The site on this DUF2004 domain-containing protein from Bacillaceae posed a mixed chemical problem. Its strands exposed nonpolar side chains right beside glutamates, and a neighbouring helix and loop added a run of further acids. An antibody Fv had to cover the greasy surface while leaving those carboxylates with either water or a polar partner.

Target sequence: MEEFVEWFVHMMKSKFGVEVQPERIGSESTELYHDEIDEALIPPNHLEKLPDPLLFQTLIYIDEEENEWIAGIVINEFSKEWLYIVWLKNGEAVSYSFLD

Starting Fv: VH: QVQLVESGGGVVRPGRSLRLSCAASGFLFIHADMNWVRQAPGKGLEWVAYIKANGGDKYYRDSVKGRFTISRDDSKNTLYLQMNSLRTEDTAVYYCARNPSPEYFLKIKYNSLEVWGLGTTVTVSS VL: DIVMTQSPLSLSVTPGEPASISCRSSQSLLDSNGYNLLDWYLQKPGHSPQLLIYLASRRYSGVPDRFSGSGSGTEYTLKISRVEAEDVGVYYCMQSIELPPTFGQGTKLEIK

Predicted complex (target, then binder):
């Protein structure tokens, strides 16, 4: 939990130039099956490289201009390594990263 | 830890009022759709009311419409149920419950009751 | 309102043996996208309910794989492959295809 929040604060500043208040960040873990995923947000050619179901850590923040920022982190259930990151702004994907 | 804790239950006479509270922690309450569900003694589960995130739309079962009001205070991470004109058939354990949060990546929405509170008991008797 | 009917209403099972619970709805629970909007919940004695199965057949996070759900349209089944002592309680199905969401009357599972 603390590790994800610290990462999110850093990335919001470095990647998007947005200062966030850590106490206002929402964070939650879920499992999502590939066939439940909105393909407009995570393309099928990305999903095929990832586990099914996905173990997602989701971080959510609403900035002062009412923009909604979401980071989705796909985590290996056993090793706890981060496999993939998707960023949404106002419900649309703005960045994807595979992590080895 | 995701947690919901109800309070405000008690014993009251018919016609009186009670206000239930549900304190939420461990998740981003403002983004969560919330429900009240009740269970009469020795009986099954009965959905009561629903409020969408961001102070959205409210829905009620017919038998409580006009008497109960669901509300939320996002600054306090608290869900409420104002129960007016109470009747003996309202006697139950009342649970708050949360719908799934990660709908942002889903192509469909589903309204499962993922997280439940501990319950608070309301007894309406003469 | 959609009526949800469970059978049996009570079930007594020897530990290690399978159990099966049926749920029938008065209307189809199949949505326009092809998903069956049927949940299963377990309420253990003295506890609040907990989600077991969603979308008729999907196990919620942390639910043991001995629980499985199946069915479509108006008929649904929850199966427990090998009943354990911790599985004791009342099982409810619930539809969420329309408001108000409605529950079955419950199936009490006991250990013989």
């Amino acid at each position: 939990m603390e590790e994800f929040v610290e990462w999110f604060v850093h990335m919001m500043k470095s990647k998007f130039g947005v200062e966030v208040q850590p106490e206002r960040i929402g964070s939650e873990s879920t499992e999502l099956y590939h066939d439940e995923i909105d393909e407009a947000l995570i393309p099928p050619n990305h999903l095929e490289k990832l586990p099914d179901p996905l173990l997602f850590q989701t971080l959510i923040y609403i900035d002062e201009e009412e923009n909604e920022w979401i980071a989705g982190i796909v985590i290996n259930e056993f090793s706890k390594e981060w496999l993939y990151i998707v960023w949404l702004k106002n419900g649309e994907a703005v960045s994807y990263s595979f992590l080895d | 830890q995701v947690q919901l804790v109800e309070s405000g239950g008690g014993v009251v006479r018919p016609g009186r009022s009670l206000r239930l509270s549900c304190a939420a922690s461990g998740f981003l309450f403002i983004h969560a759709d919330m429900n009240w569900v009740r269970q009469a003694p020795g009986k099954g589960l009965e959905w009561v009311a629903y409020i969408k995130a961001n102070g959205g739309d409210k829905y009620y079962r017919d038998s409580v419409k006009g008497r109960f009001t669901i509300s939320r205070d996002d600054s306090k991470n608290t869900l409420y149920l104002q129960m007016n004109s109470l009747r003996t058939e309202d006697t139950a354990v009342y649970y708050c419950a949360r719908n799934p949060s990660p709908e942002y990546f889903l192509k469909i929405k589903y309204n499962s009751l993922e997280v439940w509170g501990l319950g608070t008991t309301v007894t309406v008797s003469s | 309102d959609i009526v949800m009917t469970q059978s049996p209403l009570s079930l007594s099972v020897t530990p290690g043996e399978p159990a099966s619970i049926s749920c029938r709805s008065s209307q189809s629970l199949l949505d326009s996208n092809g998903y069956n909007l049927l949940d299963w919940y377990l309420q253990k004695p003295g506890h609040s309910p907990q989600l077991l199965i969603y979308l008729a057949s999907r196990r919620y996070s942390g639910v043991p794989d001995r629980f499985s759900g199946s069915g479509s349209g108006t008929e649904y089944t929850l199966k427990i492959s090998r009943v354990e002592a911790e599985d004791v309680g009342v099982y409810y199905c619930m539809q969420s295809i329309e408001l108000p969401p409605t529950f079955g009357q419950g199936t009490k599972l006991e250990i013989k």

All structures and binding effects here were predicted by a model, and experiments might show otherwise. Numbering runs sequentially along each chain, with antibody residues marked VH or VL.

## Trial 1: VH 104 and 105

VH Y104V+F105L shrank adjacent aromatics in CDR-H3. VH Y104 had rested on target I60, E68 and I70, while VH F105 sat among target I42, F56, I70, G72, V86 and L88. Predicted binding was essentially unchanged, and the start remained the running best. The valine moved to target L88 and G91; the leucine met target L41 and kept a backbone hydrogen bond to D38. New contacts, including a salt bridge from VH K107 to target E39, may have offset the lost packing.

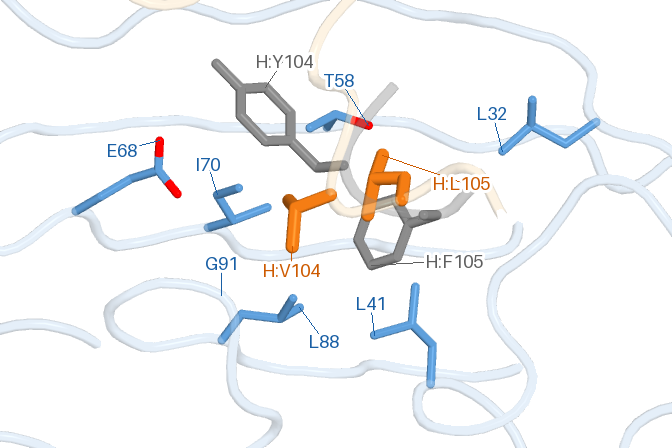
VH Y104V+F105L near target L41, I70, L88 and G91, with old side chains gray, new ones orange and target residues blue. Throughout, dashed lines are the polar contacts of just the one model drawn; the text goes by what most predictions agree on, which may be fewer bonds.

## Trial 2: VH 98

VH R98K replaced the CDR-H3 arginine that formed a salt bridge with target E28. Predicted binding was weaker. Lysine kept the charge but found no stable target contact, suggesting that the bridge needed arginine's reach and broad guanidinium group.

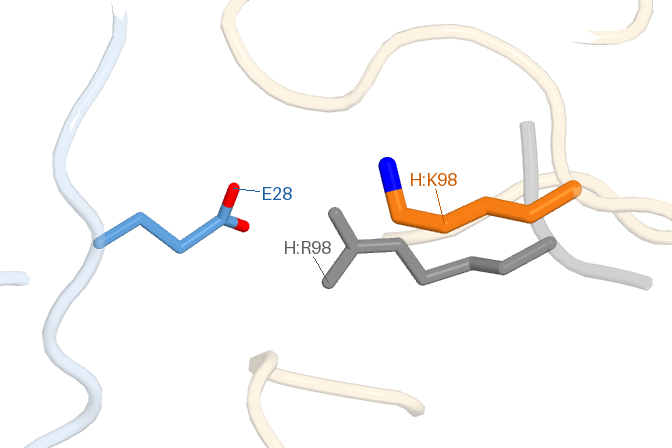
VH R98K beside target E28.

## Trial 3: CDR-H3 and VL

VH P102R+K107D came with VL Y54A+S61K. VH P102 had touched target T30, and VH K107 had run along target D35 to D38, hydrogen-bonding to the backbone. Both VL residues had grazed target E31, the framework tyrosine also brushing target Y33 and E36. Predicted binding was greatly reduced. The Fv could not be placed reliably, so contacts offered no explanation, though an aspartate facing that acidic stretch was a plausible liability.

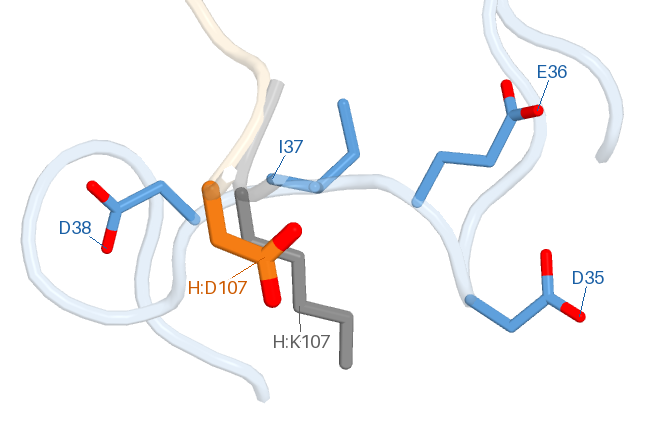
VH K107D with target D35, E36, I37 and D38.

## Trial 4: VL 58

VL R58H changed a CDR-L2 arginine that lay against target Y33 and formed salt bridges with D35 and E36. Predicted binding improved, making this the running best. Histidine stayed against target Y33 and hydrogen-bonded to D35. Target E36 gained VH Y110 and VL Y54 as partners, and the VL R59 backbone bonded to target Y33. The compact ring probably let its neighbours settle closer, repaying the lost salt bridges.

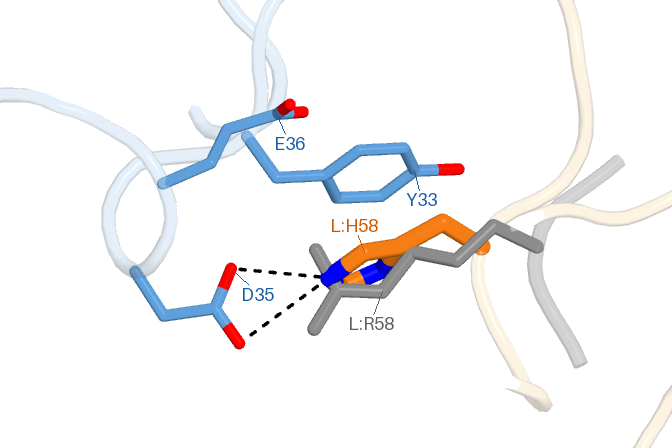
VL R58H beside target Y33, D35 and E36.

## Trial 5: VH 32 and 112

VH A32S+S112T altered CDR-H1 and CDR-H3 residues with no lasting target contact. Predicted binding stayed about level, and the pair was not kept. Neither new side chain engaged the target, which probably explained the indifference.

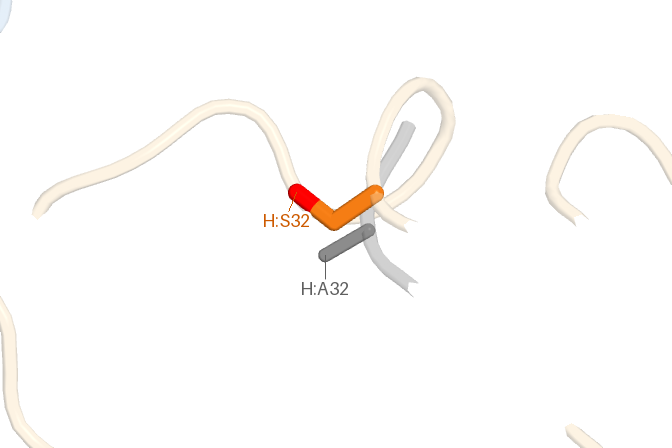
VH A32S, with no target residue close enough to draw.

## Trial 6: VH 101 and VL 55

VH S101Y + VL L55H replaced residues that lightly touched target E28 and E36, respectively. The result was weaker predicted binding. Tyrosine reached target I60 and histidine hydrogen-bonded to target E36, but the bonds from VH Y110 to target E36 and VL H58 to target D35 disappeared. The new contacts may have disrupted a better polar network.

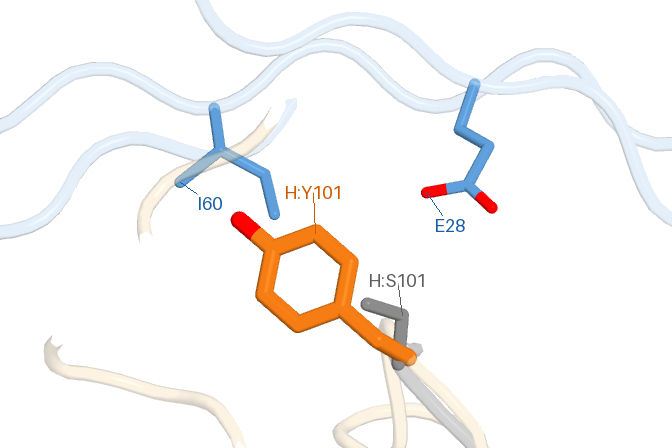
VH S101Y with target E28 and I60.

## Trial 7: CDR-H3 and CDR-L2

VH R98L+F105I was combined with VL R59K+S61R. The VH residues had supplied the salt bridge to target E28 and filled the nonpolar pocket; the VL pair had contacted target Y33 and E31. Predicted binding was reduced. The bridge vanished, and isoleucine's packing shrank to target F56. VL K59 preserved the backbone bond to target Y33, while VL R61 added target S29 and T30, apparently too little compensation.

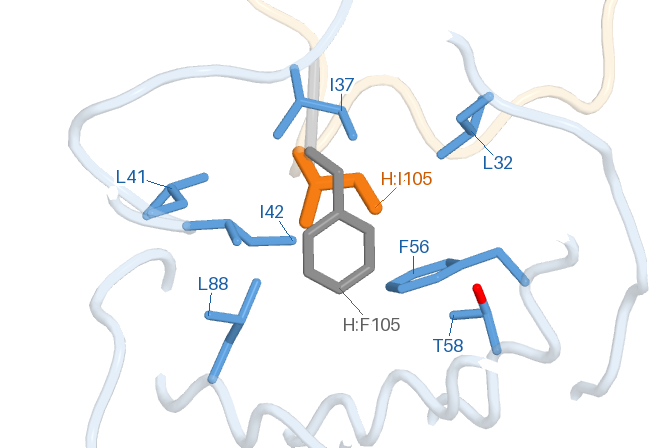
VH F105I among target L41, I42, F56 and L88.

## Trial 8: CDR-H1 and VL 58

VH F29L+H31F+D33S came with VL H58N. VH H31 had touched target I62 and hydrogen-bonded to E68, and VL H58 had held target Y33 and D35; the others lacked stable contacts. Predicted binding was much weaker. VH F31 lay on target E28, T58 and I60, the VH R98 salt bridge was lost, and VL N58 disengaged. The phenyl ring may have displaced the arginine, though no change was isolated.

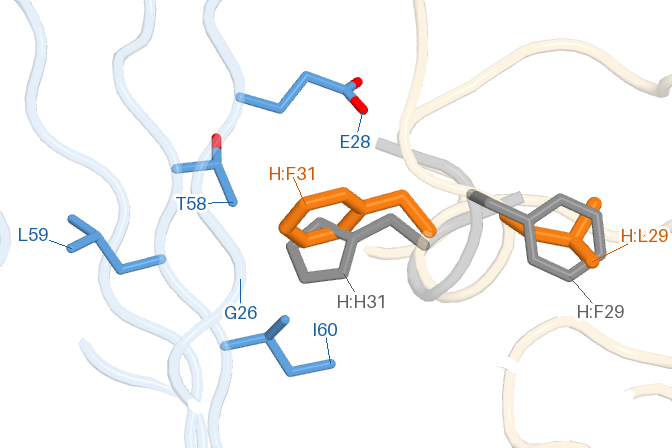
VH F29L+H31F near target E28, T58 and I60, with the old binder laid onto the new pose.

## Trial 9: VL 33 and 35

VL N33Y+Y35F changed CDR-L1, where the asparagine had no regular target partner and the tyrosine hydrogen-bonded to the backbone of target D35. Predicted binding was stronger, and both changes joined the running best. VL F35 now leaned on target D35, whose backbone regained a bond from VH K107, while VL Y33 made no persistent contact. Removing the hydroxyl may have freed that backbone for lysine, but either change could have contributed.

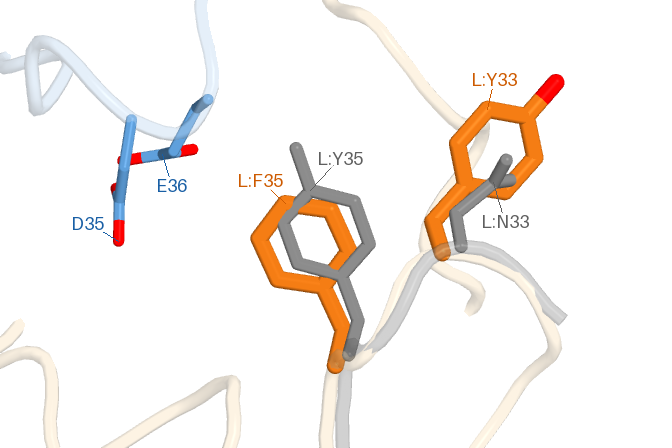
VL N33Y+Y35F with target D35 and E36.

## Trial 10: VH 30

VH I30V trimmed a CDR-H1 residue that skimmed target I62. With predicted binding virtually unchanged, the running best stood. Valine made the same glancing contact, as might be expected at the interface rim.

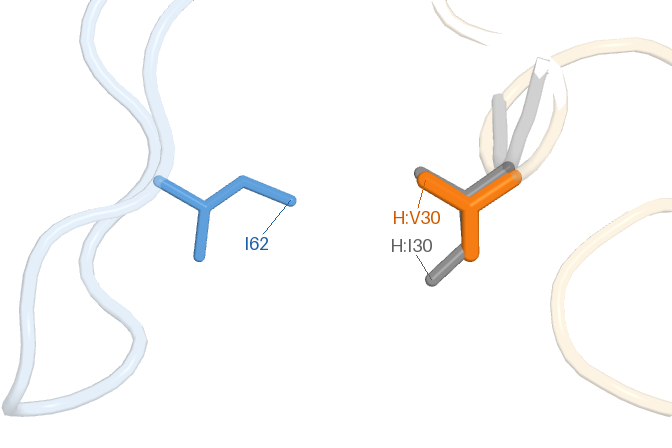
VH I30V beside target I62.

## Trial 11: VH 110 and VL 61

VH Y110N + VL S61Y replaced a tyrosine hydrogen-bonded to target E36 and a serine touching target E31. Predicted binding hardly moved, and neither change was kept. The asparagine lost contact, whereas VL Y61 spread across target S29, T30, E31 and L55. Loss and gain may have cancelled.

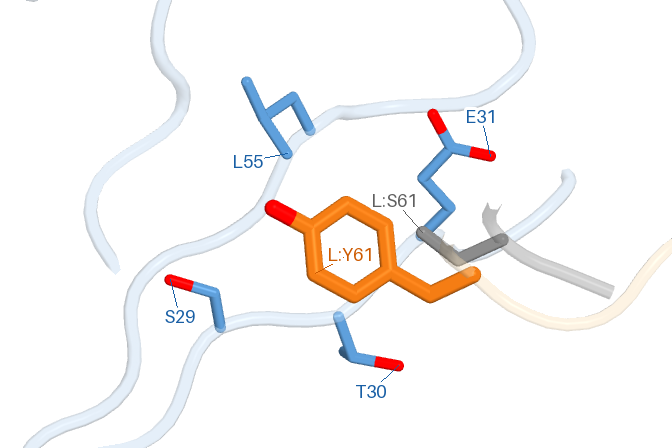
VL S61Y with target S29, T30, E31 and L55.

## Trial 12: VH 28 and 104

VH L28Y+Y104F changed a leucine resting on target I60 and a tyrosine that touched target I70 and hydrogen-bonded to E68. Predicted binding was about the same, leaving the running best in place. VH Y28 covered target I60 and I62, and VH F104 met target E68, I70 and G91. Extra packing perhaps balanced the missing hydrogen bond and the departure of VH H31 from target I62.

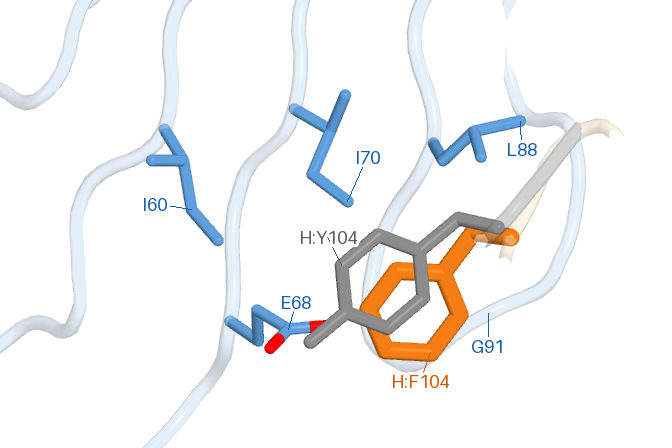
VH Y104F among target I60, E68, I70 and G91.

## Trial 13: Along CDR-H3

VH P100Q+P102H+E103D+Y104F rewrote much of this loop. Of these residues, only VH P102, on target T30, and VH Y104, on target E68 and I70, had made stable contacts. Predicted binding improved, and the whole set entered the running best. VH H102 lay across target E28, T30 and L32 and hydrogen-bonded to T58, while VH F104 settled on target I60 and I70. The other positions remained unengaged. Histidine plausibly suited this partly polar strand surface, although removing prolines could also have relaxed the loop.

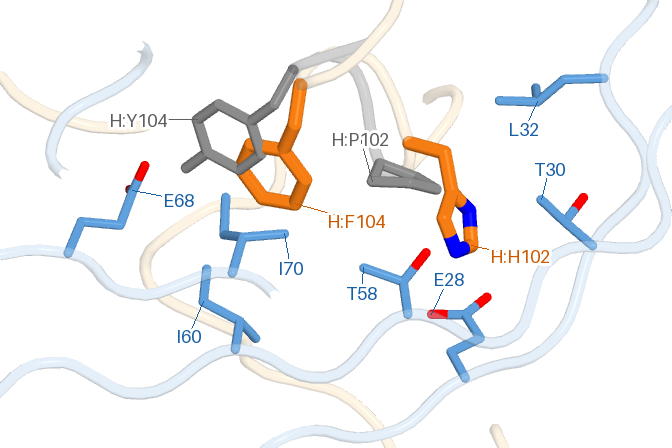
VH P102H+Y104F with target E28, T30, L32, T58, I60 and I70.

## Trial 14: VH 54

VH N54K added positive charge at a CDR-H2 position without a stable target contact. Predicted binding was effectively unchanged, so asparagine stayed. Lysine only brushed target E68, probably too loosely for the opposite charges to matter.

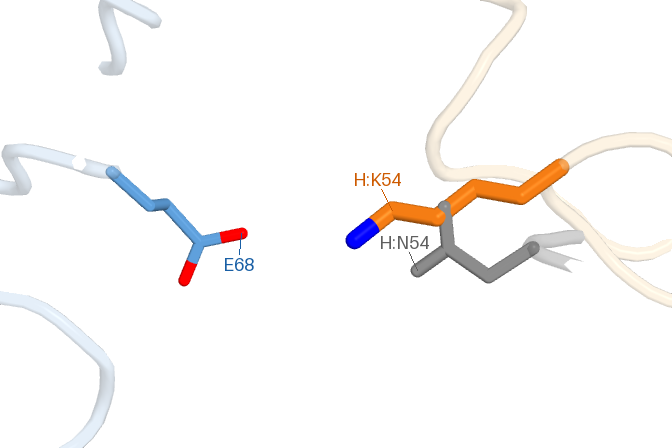
VH N54K near target E68.

## Trial 15: CDR-H1 and CDR-H3

VH L28K+H31I+L106H+K107N altered both loops. The CDR-H1 pair had covered target I60, with histidine also engaging I62 and E68; the CDR-H3 pair had lain along target D35 to I37. Predicted binding was sharply reduced. VH K28 turned to the backbone of target R24, and VH I31 scarcely made contact. VH N107 bonded to the target backbone, but VH H106 occupied target L32 while VH H102 lost its packing there and on target E28 and T30. Poorer coverage of the strands was the likely cost.

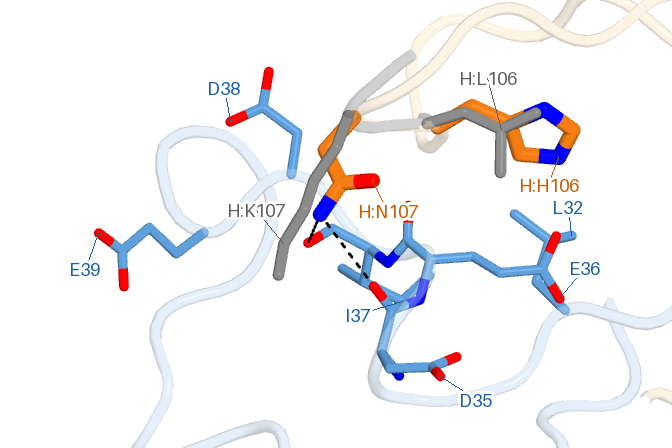
VH L106H+K107N with target L32 and D35 to E39.

## Trial 16: VH 30 and 54

VH I30L+N54K changed the isoleucine grazing target I62 and the unengaged CDR-H2 asparagine. Predicted binding showed no clear shift, and the running best was retained. Leucine again only skimmed target I62 and lysine found no lasting partner, consistent with both positions being peripheral.

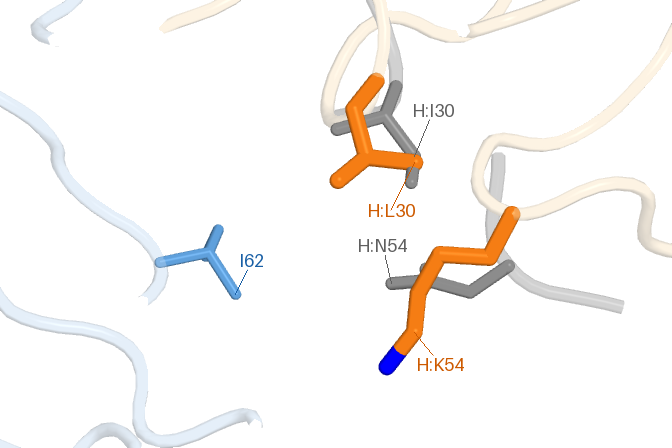
VH I30L+N54K with target I62.

## Trial 17: VH 105

VH F105H replaced the phenyl ring in the pocket around target F56, I70, V86 and L88, at a position whose backbone bonded to target D38. Predicted binding was far weaker. Histidine made only faint contact with target D38 and L41, the backbone bond was gone, and VH H31 and H102 lost some packing too. Burying a polar ring among hydrocarbons was probably too costly, whereas nonpolar leucine had been tolerated in trial 1.

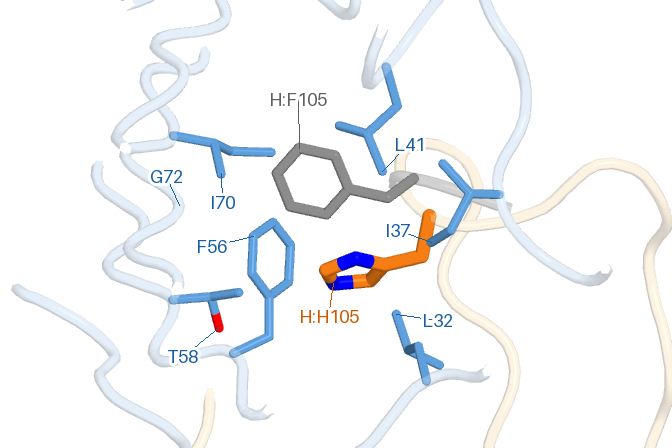
VH F105H among target L41, F56, I70 and G72.

## Trial 18: VH 104 and 106

VH F104Y+L106F restored a hydroxyl to the ring on target I60 and I70 and enlarged the leucine against target E36. Predicted binding was reduced. Tyrosine kept the same partners, while VH F106 extended to target L32. VH H102 gained a hydrogen bond to target E28 but left T30 and L32. As in trial 15, a ring at VH 106 may have crowded that histidine.

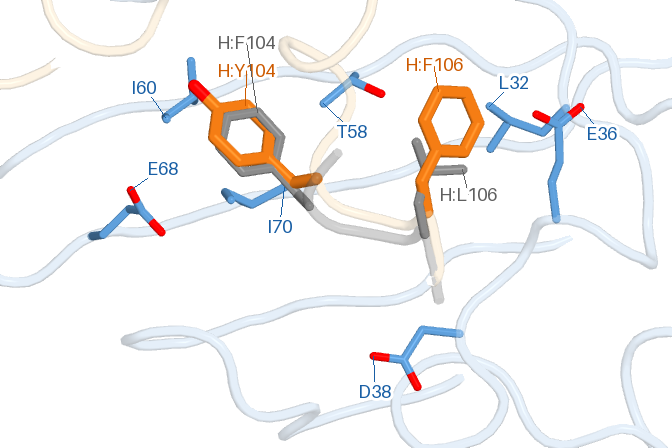
VH F104Y+L106F with target L32, E36, I60 and I70.

## The resulting design

The overall best came from trial 13 and carried VH P100Q+P102H+E103D+Y104F with VL N33Y+Y35F+R58H. Its predicted binding was much stronger than the starting design's, with moderate confidence in the modelled interface.

Final Fv: VH: QVQLVESGGGVVRPGRSLRLSCAASGFLFIHADMNWVRQAPGKGLEWVAYIKANGGDKYYRDSVKGRFTISRDDSKNTLYLQMNSLRTEDTAVYYCARNQSHDFFLKIKYNSLEVWGLGTTVTVSS VL: DIVMTQSPLSLSVTPGEPASISCRSSQSLLDSYGFNLLDWYLQKPGHSPQLLIYLASHRYSGVPDRFSGSGSGTEYTLKISRVEAEDVGVYYCMQSIELPPTFGQGTKLEIK

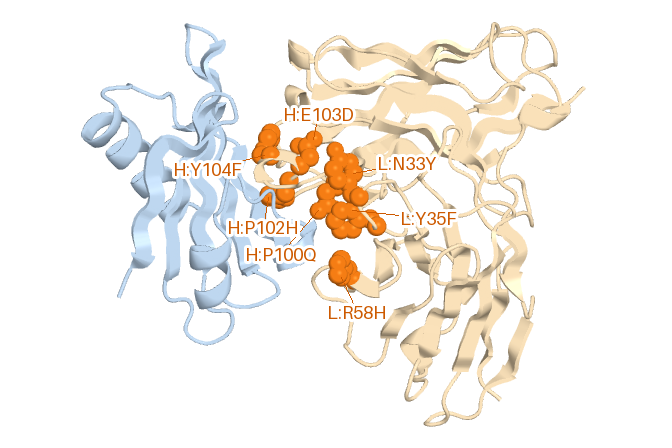
The whole final complex, with the target pale blue, the binder pale orange and side chains that differ from the start as orange spheres.

## What this target wanted

The predictions favored a nonpolar side chain at VH 105, where phenylalanine filled the pocket around target F56 and I70, and arginine at VH 98 to reach target E28. At VL 58 they preferred histidine to arginine beside target Y33 and D35. Single changes supported each of these preferences.

Combined changes pointed more tentatively to histidine at VH 102 and phenylalanine at VH 104 on the strands, and phenylalanine at VL 35 against target D35. They also favored keeping VH L28 on target I60, VH H31 bonded to target E68, and VH K107 along the acidic stretch.

The things to avoid, by these predictions, were a polar ring in the pocket, a shorter side chain at VH 98, and possibly a ring at VH 106 or an acid at VH 107. Despite the site's acidity, positive charge alone did not improve predicted binding: it appeared useful only where the side chain fitted and reached a partner.